# Refining a minibinder against proteasome assembly chaperone 3

The target was proteasome assembly chaperone 3 from a Thorarchaeota archaeon, possibly a single domain of it. Its binding site lay mainly on helices, where nonpolar side chains were bordered by arginine, lysine and glutamate.

Target sequence: MESGEIQDFESETERARLKVRVMHLENGLLILISDSERFRLGLSAVAVPGGSGRPEPSSTGFLSVGEEAVQVRILAETVAKRTGQMCMVVVAVKELSRAFLMDITRTLREHVPK

Starting binder: SELARMADLLLELFNAPEKDQEKLAELARLIRQASADDRDFIAFVLEEYVDAVGEESLSEYQKEFVEAIRRNLAEAAEEDQ

The two are predicted to dock like this:
């Protein structure tokens, strides 16, 4: 893992080349994910790590509806659970699908360890 | 949507300190009614969560929960055939 407050990486997936920025904030992670050369605002969700005593739901999304909202919330919850940190994800991709979300999740697992 | 409810139940029950039989029954019912694509997504979420915790670190309740959901997913897939 790189030291410092910001980790940038790229990953080739079956659906796109992803550009990712992980920002380590005092109280959690902010993760930007883009399928283009620049980061953009996009589908977003915030999650806290699940566990005993925590209120439900453990996450909420922004400016999204339907299945994309579920997908982005799940991404945030998975990262929050793995890292034990509050996590916000911003997913700026042209077309989010379940397969693409699975690729993004695996990419984050490989680059954002516990 | 029903996918959203399944995902929410899965994560809530995984993170719970103990079994909630009513919610587990609801999740099992939703899994049986779900499409193959929805079940594949739920299976993915389950296994990512298991990996995040580590199988060695699952509580006894969590092990039983994970086994129950894996069984329900497998049984639903057999009913589709």
């Amino acid at each position: 893992m790189e030291s410092g407050e910001i980790q940038d990486f790229e990953s080739e997936t079956e659906r796109a080349r992803l550009k990712v920025r992980v920002m380590h904030l005092e109280n959690g992670l902010l993760i930007l994910i883009s399928d283009s050369e620049r980061f953009r605002l996009g589908l977003s969700a915030v999650a806290v790590p699940g566990g005993s005593g925590r209120p439900e739901p453990s996450s909420t999304g922004f400016l999204s509806v339907g299945e994309e909202a579920v997908q982005v919330r799940i991404l945030a919850e998975t990262v929050a659970k793995r890292t034990g940190q509050m996590c916000m994800v911003v997913v700026a991709v042209k077309e989010l699908s379940r397969a693409f979300l699975m690729d993004i999740t695996r990419t984050l697992r490989e680059h954002v360890p516990k | 949507s029903e996918l959203a409810r399944m995902a929410d139940l899965l994560l809530e029950l995984f993170n719970a300190p103990e079994k909630d039989q009513e919610k587990l029954a609801e999740l099992a019912r939703l899994i049986r009614q779900a499409s193959a694509d929805d079940r594949d997504f739920i299976a993915f979420v389950l296994e990512e969560y298991v990996d995040a915790v580590g199988e060695e670190s699952l509580s006894e309740y969590q092990k039983e929960f994970v086994e129950a959901i894996r069984r329900n997913l497998a049984e639903a897939a057999e009913e589709d055939q």

Nothing was measured experimentally; all structures and binding effects were computational predictions. Each step made substitutions in the working design, the best binder up to that point, and was judged against it.

## The rim around target Lys81 and Arg82

Step 1 combined p.Asn15Leu + p.Asp51Glu + p.Ala52Tyr. Binder Asn15 had touched target Gly50 and Gly51 and hydrogen-bonded to Lys81, while binder Asp51 formed a salt bridge with target Arg82. Binder Ala52 had rested against target Lys81 and Arg82, with a backbone hydrogen bond to Lys114. Following these substitutions, predicted binding was greatly reduced, and they were dropped. The complex could not be modelled reliably, so no contacts were available to explain the loss.

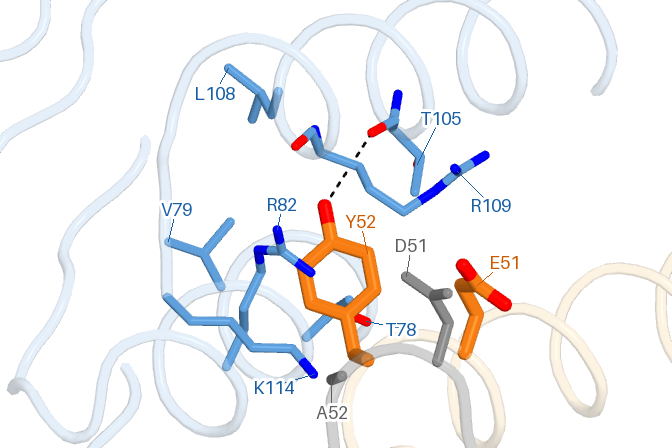
Binder p.Ala52Tyr + p.Asp51Glu, with old side chains in gray, new ones in orange and target residues, including Thr78, Arg82 and Arg109, in blue. In every panel, a dashed line is a polar contact in that particular model; the text follows the consensus of the predictions, so the two can differ.

Step 2 tested p.Ala52Tyr alone, replacing the methyl group beside target Lys81 and Arg82. The computed effect was strongly unfavorable for binding, and alanine stayed. Again no dependable arrangement emerged. This substitution was enough to cause a large loss by itself, perhaps because the ring had too little room.

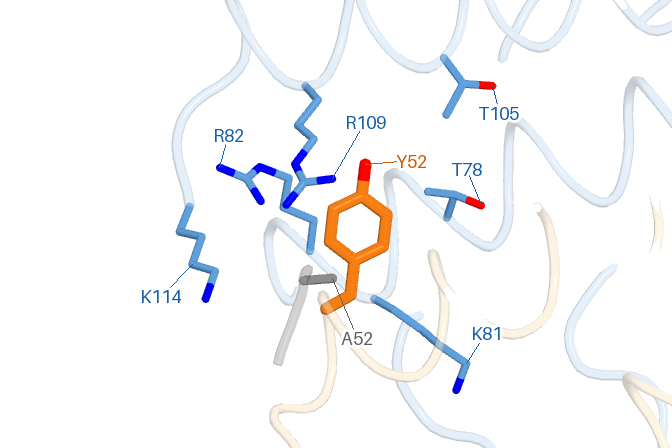
Binder p.Ala52Tyr with target Thr78, Lys81, Arg82 and Lys114.

## Along the target helix from Glu67 to Lys81

Step 3 made p.Leu3Met in binder helix 1, where leucine had leaned on target Glu67. In a word, the prediction was neutral, so leucine remained. Methionine kept that contact and also reached target Arg98, but touching another charged surface residue apparently added little.

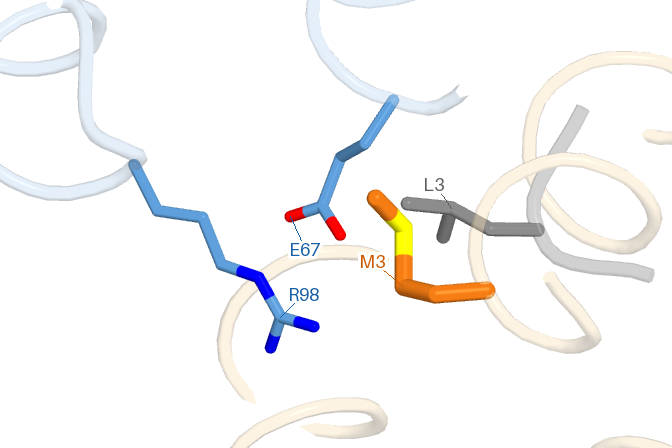
Binder p.Leu3Met with target Glu67 and Arg98.

Step 4 introduced p.Tyr49Phe in binder helix 3. The tyrosine had lain against target Glu77 and Lys81 and hydrogen-bonded to the Glu77 backbone. With phenylalanine installed, the binder was predicted to be superior and became the working design. The ring lost the hydrogen bond but kept both neighbors and added target Thr78; among other shifts, binder Phe14 met target Lys81. The hydroxyl may have cost more to remove from water than its bond repaid.

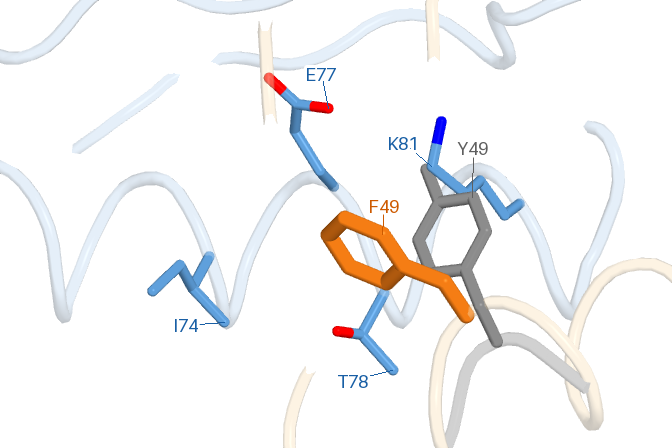
Binder p.Tyr49Phe with target Ile74, Glu77, Thr78 and Lys81.

Step 5 made p.Leu11Met, where leucine had contacted target Arg73, Ile74 and Glu77. Following the substitution, modelled binding was enhanced, and Met11 was carried forward. Its partners were unchanged, so the contacts alone did not explain the gain. The flexible, unbranched chain may have fitted the same surface more closely.

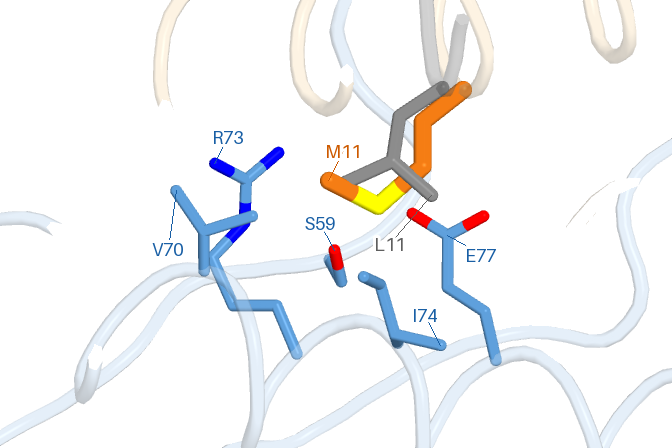
Binder p.Leu11Met with target Val70, Arg73, Ile74 and Glu77.

Step 6 tried p.Asn15Lys. In the working design, this asparagine had hydrogen-bonded to target Ser58, Glu77 and Lys81. The predicted effect was unfavorable for binding, and asparagine was kept. Lysine instead touched target Gly51 and bonded to the backbone of Arg54 and Glu56. A long, positive side chain may have been poorly suited to the space near target Lys81.

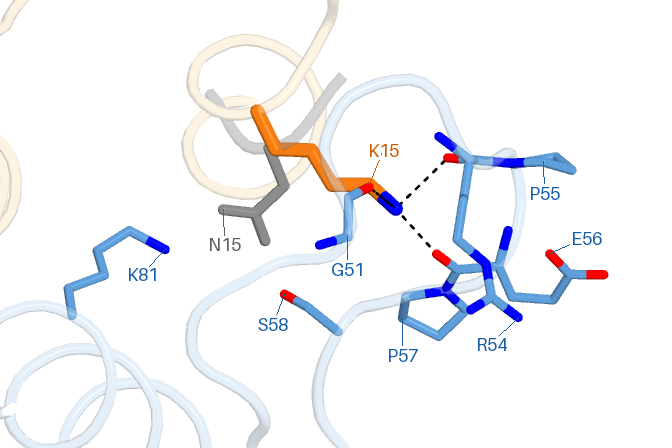
Binder p.Asn15Lys with target Gly51, Arg54, Glu56, Ser58 and Lys81.

## The patch around target Met102 and the charged borders

Step 7 made p.Phe44Met, replacing a ring that had covered target Met102 and Thr105. In brief, the prediction was much worse, and the substitution was discarded. Methionine held on to Met102 alone, suggesting that a slender chain could not replace the broad face of a ring.

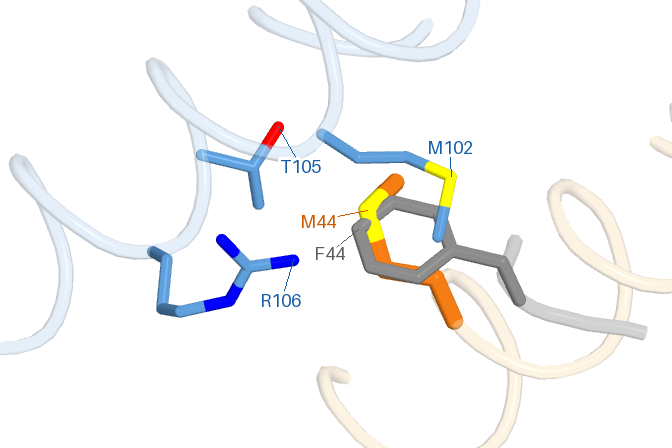
Binder p.Phe44Met with target Met102, Thr105 and Arg106.

Step 8 combined p.Asp8Ile + p.Phe14Tyr + p.Asp51Ser. The aspartates had formed salt bridges with target Arg73 and Arg82, respectively, and the phenylalanine had touched target Lys81. With these installed, the binder was expected to be inferior and was set aside. Binder Ile8 met target Val70, Tyr14 stayed on target Lys81, and Ser51 only grazed target Lys114. Both bridges disappeared, as did that between binder Glu48 and target Arg82. Lost charge pairing was a plausible cause, though no substitution was isolated.

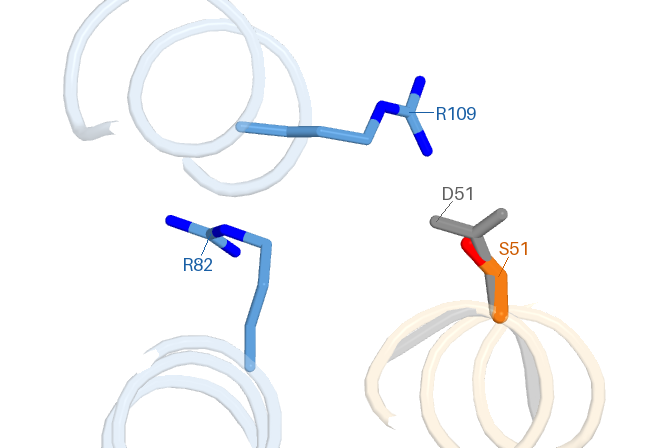
Binder p.Asp51Ser with target Arg82 and Arg109.

Step 9 applied p.Asp38Glu + p.Phe44Val + p.Glu48Trp. Binder Asp38 had paired with target Arg98, and Phe44 had covered target Met102 and Thr105. Binder Glu48 had bridged target Arg82 and Arg109 while touching Thr105. Following these changes, computed binding fell sharply, and none was retained. The binder could not be placed with confidence. Removing a ring while putting bulk in place of a paired charge might have been responsible.

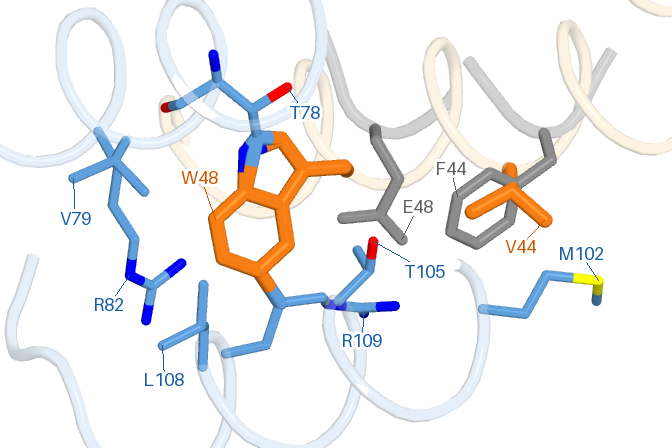
Binder p.Glu48Trp + p.Phe44Val with target Arg82, Met102, Thr105 and Arg109.

Step 10 brought p.Phe41Leu + p.Phe44Ser + p.Asp51Leu. Binder Phe41 had nestled among target Ile74, Arg98, Leu101 and Met102, with Phe44 on target Met102 and Thr105 and Asp51 paired to target Arg82. The modelled effect was unfavorable, leaving the working design unchanged. Binder Leu41 kept only target Arg98, Ser44 kept only target Met102, and Leu51 scarcely reached target Arg109. Binder Glu48 gained target Met102 but lost its bridge to Arg82. Reduced nonpolar coverage and lost charge pairing probably both contributed.

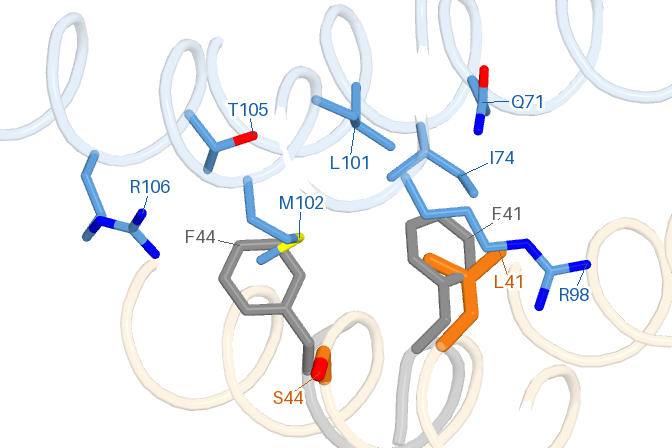
Binder p.Phe41Leu + p.Phe44Ser with target Ile74, Arg98, Leu101, Met102 and Thr105.

## The contact face of binder helix 3

Step 11 tested p.Phe49Leu, where the ring had spanned target Glu77, Thr78 and Lys81. Put briefly, predicted binding was far worse, and phenylalanine stayed. Leucine reached only Lys81. Together with the tyrosine comparison, this suggested a preference for a full aromatic ring without a polar tip.

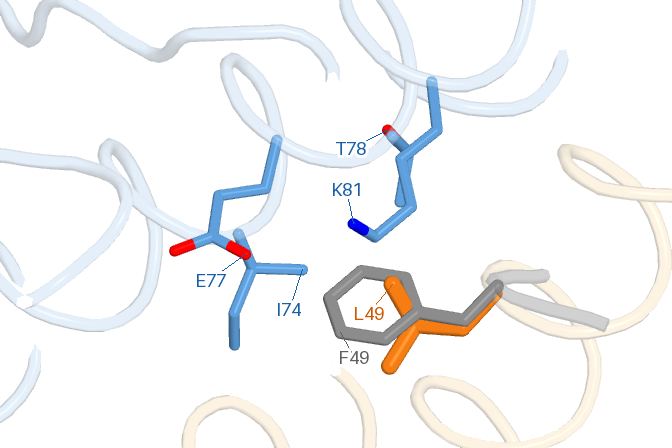
Binder p.Phe49Leu with target Ile74, Glu77, Thr78 and Lys81.

Step 12 made p.Phe44Leu at the ring lying over target Met102 and Thr105. With leucine installed, the binder was predicted to be markedly inferior and was not kept. Leucine touched the same residues, but contacts shifted elsewhere: binder Met11 lost target Arg73 and Ile74, and binder Asp38 approached the like charge of target Glu67. The smaller, branched side chain may have altered how the whole binder sat.

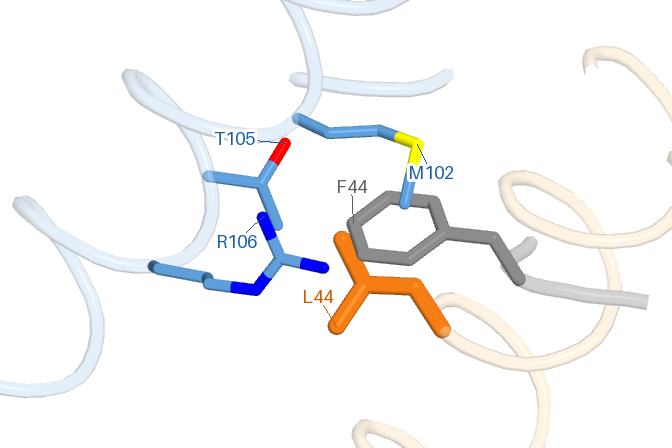
Binder p.Phe44Leu with target Met102, Thr105 and Arg106.

Step 13 combined p.Ala4Val + p.Phe44Trp + p.Ala74Gln. Binder Ala4 had only brushed target Gly66, Glu67 and Val70, and Phe44 had covered target Met102 and Thr105. Binder Ala74, in helix 4, had no consistent target partner. Following these substitutions, predicted binding was enhanced, and all three entered the working design. Binder Val4 settled against target Gly66 and Val70, Trp44 added target Leu101 to the old ring's partners, and Gln74 still made no lasting contact. Greater nonpolar coverage was a likely reason, although no single substitution could be credited.

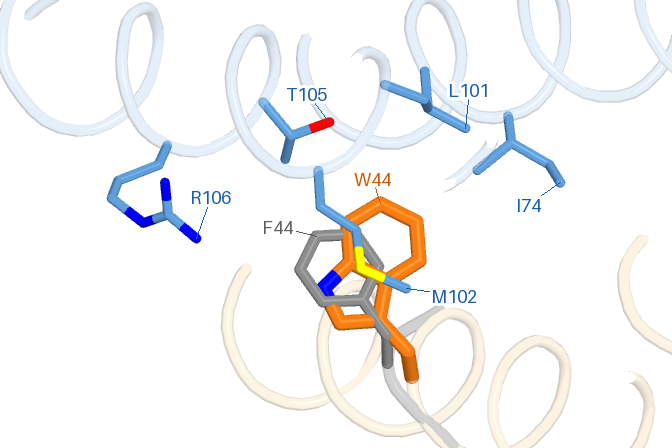
Binder p.Phe44Trp with target Leu101, Met102 and Thr105.

Step 14 tried p.Ala52Arg at the alanine tucked against target Lys81 and Arg82. The computed effect was highly unfavorable, and alanine was retained. Arginine formed salt bridges with target Glu56 and Glu77 and touched Pro57, Thr78 and Lys81. However, binder Phe14 lost target Lys81, and binder Asn15 lost target Ser58. As with tyrosine here, accommodating a large side chain seemed costly, even when it made attractive contacts of its own.

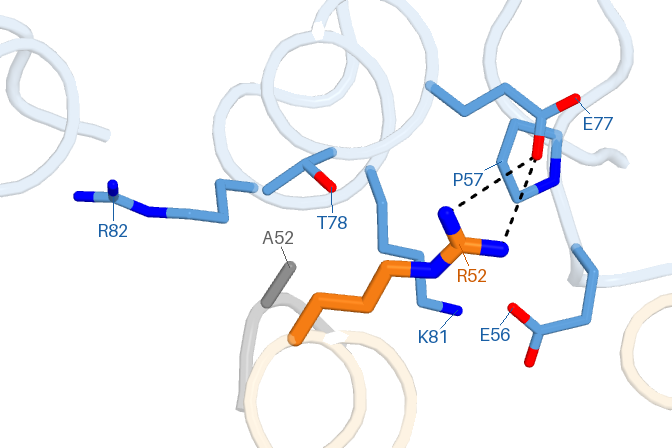
Binder p.Ala52Arg with target Glu56, Glu77, Lys81 and Arg82.

## Binder helix 1 and its neighbors

Step 15 applied p.Ala7Trp + p.Asn15Ser + p.Phe41Glu. Binder Ala7 had lightly touched target Val70 and Ile74, and Asn15 had bonded to target Ser58, Glu77 and Lys81. Binder Phe41 had sat against target Ile74, Arg98 and Leu101. In short, the prediction was much worse, and the set was dropped. No trustworthy model of the complex resulted, so a buried charge at binder position 41 and crowding at position 7 remained only possible explanations.

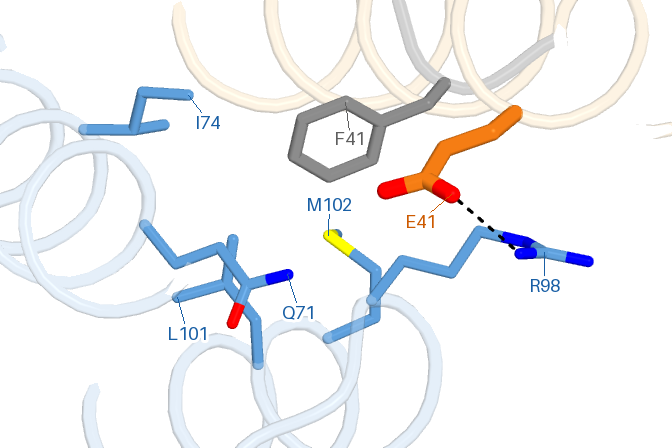
Binder p.Phe41Glu with target Ile74, Arg98, Leu101 and Met102.

Step 16 made p.Asp8Glu + p.Pro17Gly + p.Glu64Arg. Binder Asp8 had paired with target Arg73, the loop residue Pro17 had touched target Gly53, and Glu64 in helix 4 had no regular target contact. With these installed, the binder was predicted to be roughly equivalent, and the working design stood. Binder Glu8 preserved the salt bridge, Gly17 barely reached target Gly53, and Arg64 found no stable partner. Conserving the charge pair while changing peripheral positions apparently mattered little.

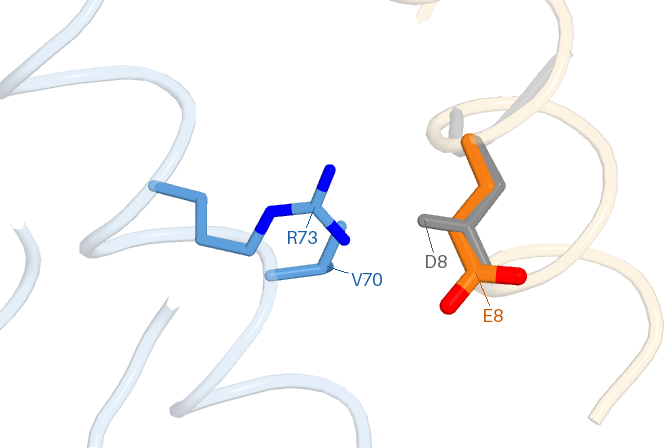
Binder p.Asp8Glu with target Val70 and Arg73.

Step 17 combined p.Leu3Val + p.Asp8Glu + p.Asn15Ala. Binder Leu3 had contacted target Glu67, Asp8 had paired with target Arg73, and Asn15 had bonded to target Ser58, Glu77 and Lys81. Following these substitutions, modelled binding was essentially unaltered, and they were not adopted. Binder Val3 kept target Glu67, which Val4 now also touched. Binder Glu8 merely skimmed target Val70 and Arg73, and Ala15 lost the hydrogen bonds. Those polar contacts may have contributed little, or their loss may have been offset. This hinted that lysine at position 15 had done more than remove bonds.

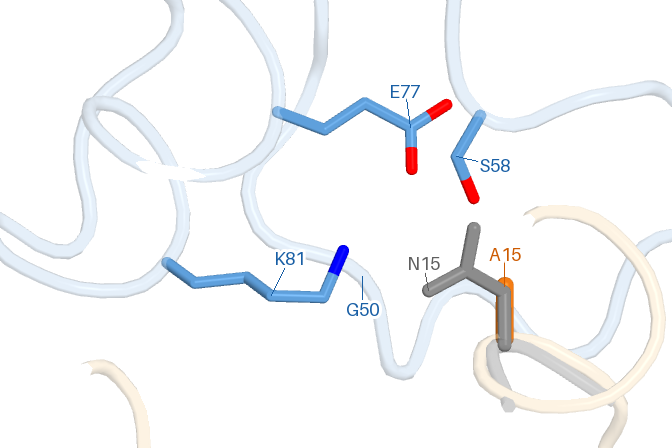
Binder p.Asn15Ala with target Gly50, Ser58, Glu77 and Lys81.

## The interface as a whole

The best design came from step 13 and carried p.Ala4Val + p.Leu11Met + p.Phe44Trp + p.Tyr49Phe + p.Ala74Gln. Its predicted binding was far better than that of the starting binder, and its interface was modelled with confidence.

Final binder: SELVRMADLLMELFNAPEKDQEKLAELARLIRQASADDRDFIAWVLEEFVDAVGEESLSEYQKEFVEAIRRNLQEAAEEDQ

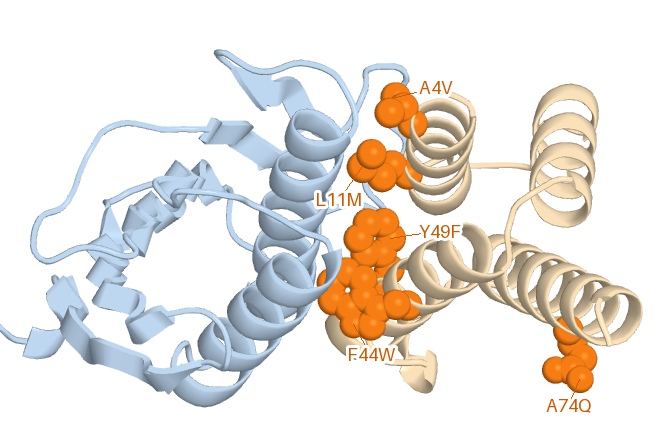
The final complex, with the target in pale blue, the binder in pale orange and side chains that differ from the start as orange spheres.

The predictions favored an aromatic face on binder helix 3: Phe41 against target Ile74, Arg98 and Leu101, a large ring at position 44 over target Met102 and Thr105, and Phe49 across target Glu77, Thr78 and Lys81. Single substitutions supported rings at positions 44 and 49, whereas position 41 was changed only in combinations. On helix 1, the predictions favored Met11 beside target Ile74, while Val4 and Trp44 were favored only as part of a group.

Around this core, the favored design kept acidic binder residues facing target arginines: Asp8 with Arg73, Asp38 with Arg98, Glu48 with Arg109 and Asp51 with Arg82, although their separate contributions were not established. Binder positions 3 and 8 tolerated conservative changes. The predictions argued against bulky residues at binder position 52, lysine at 15, and smaller nonaromatic side chains at 44 or 49.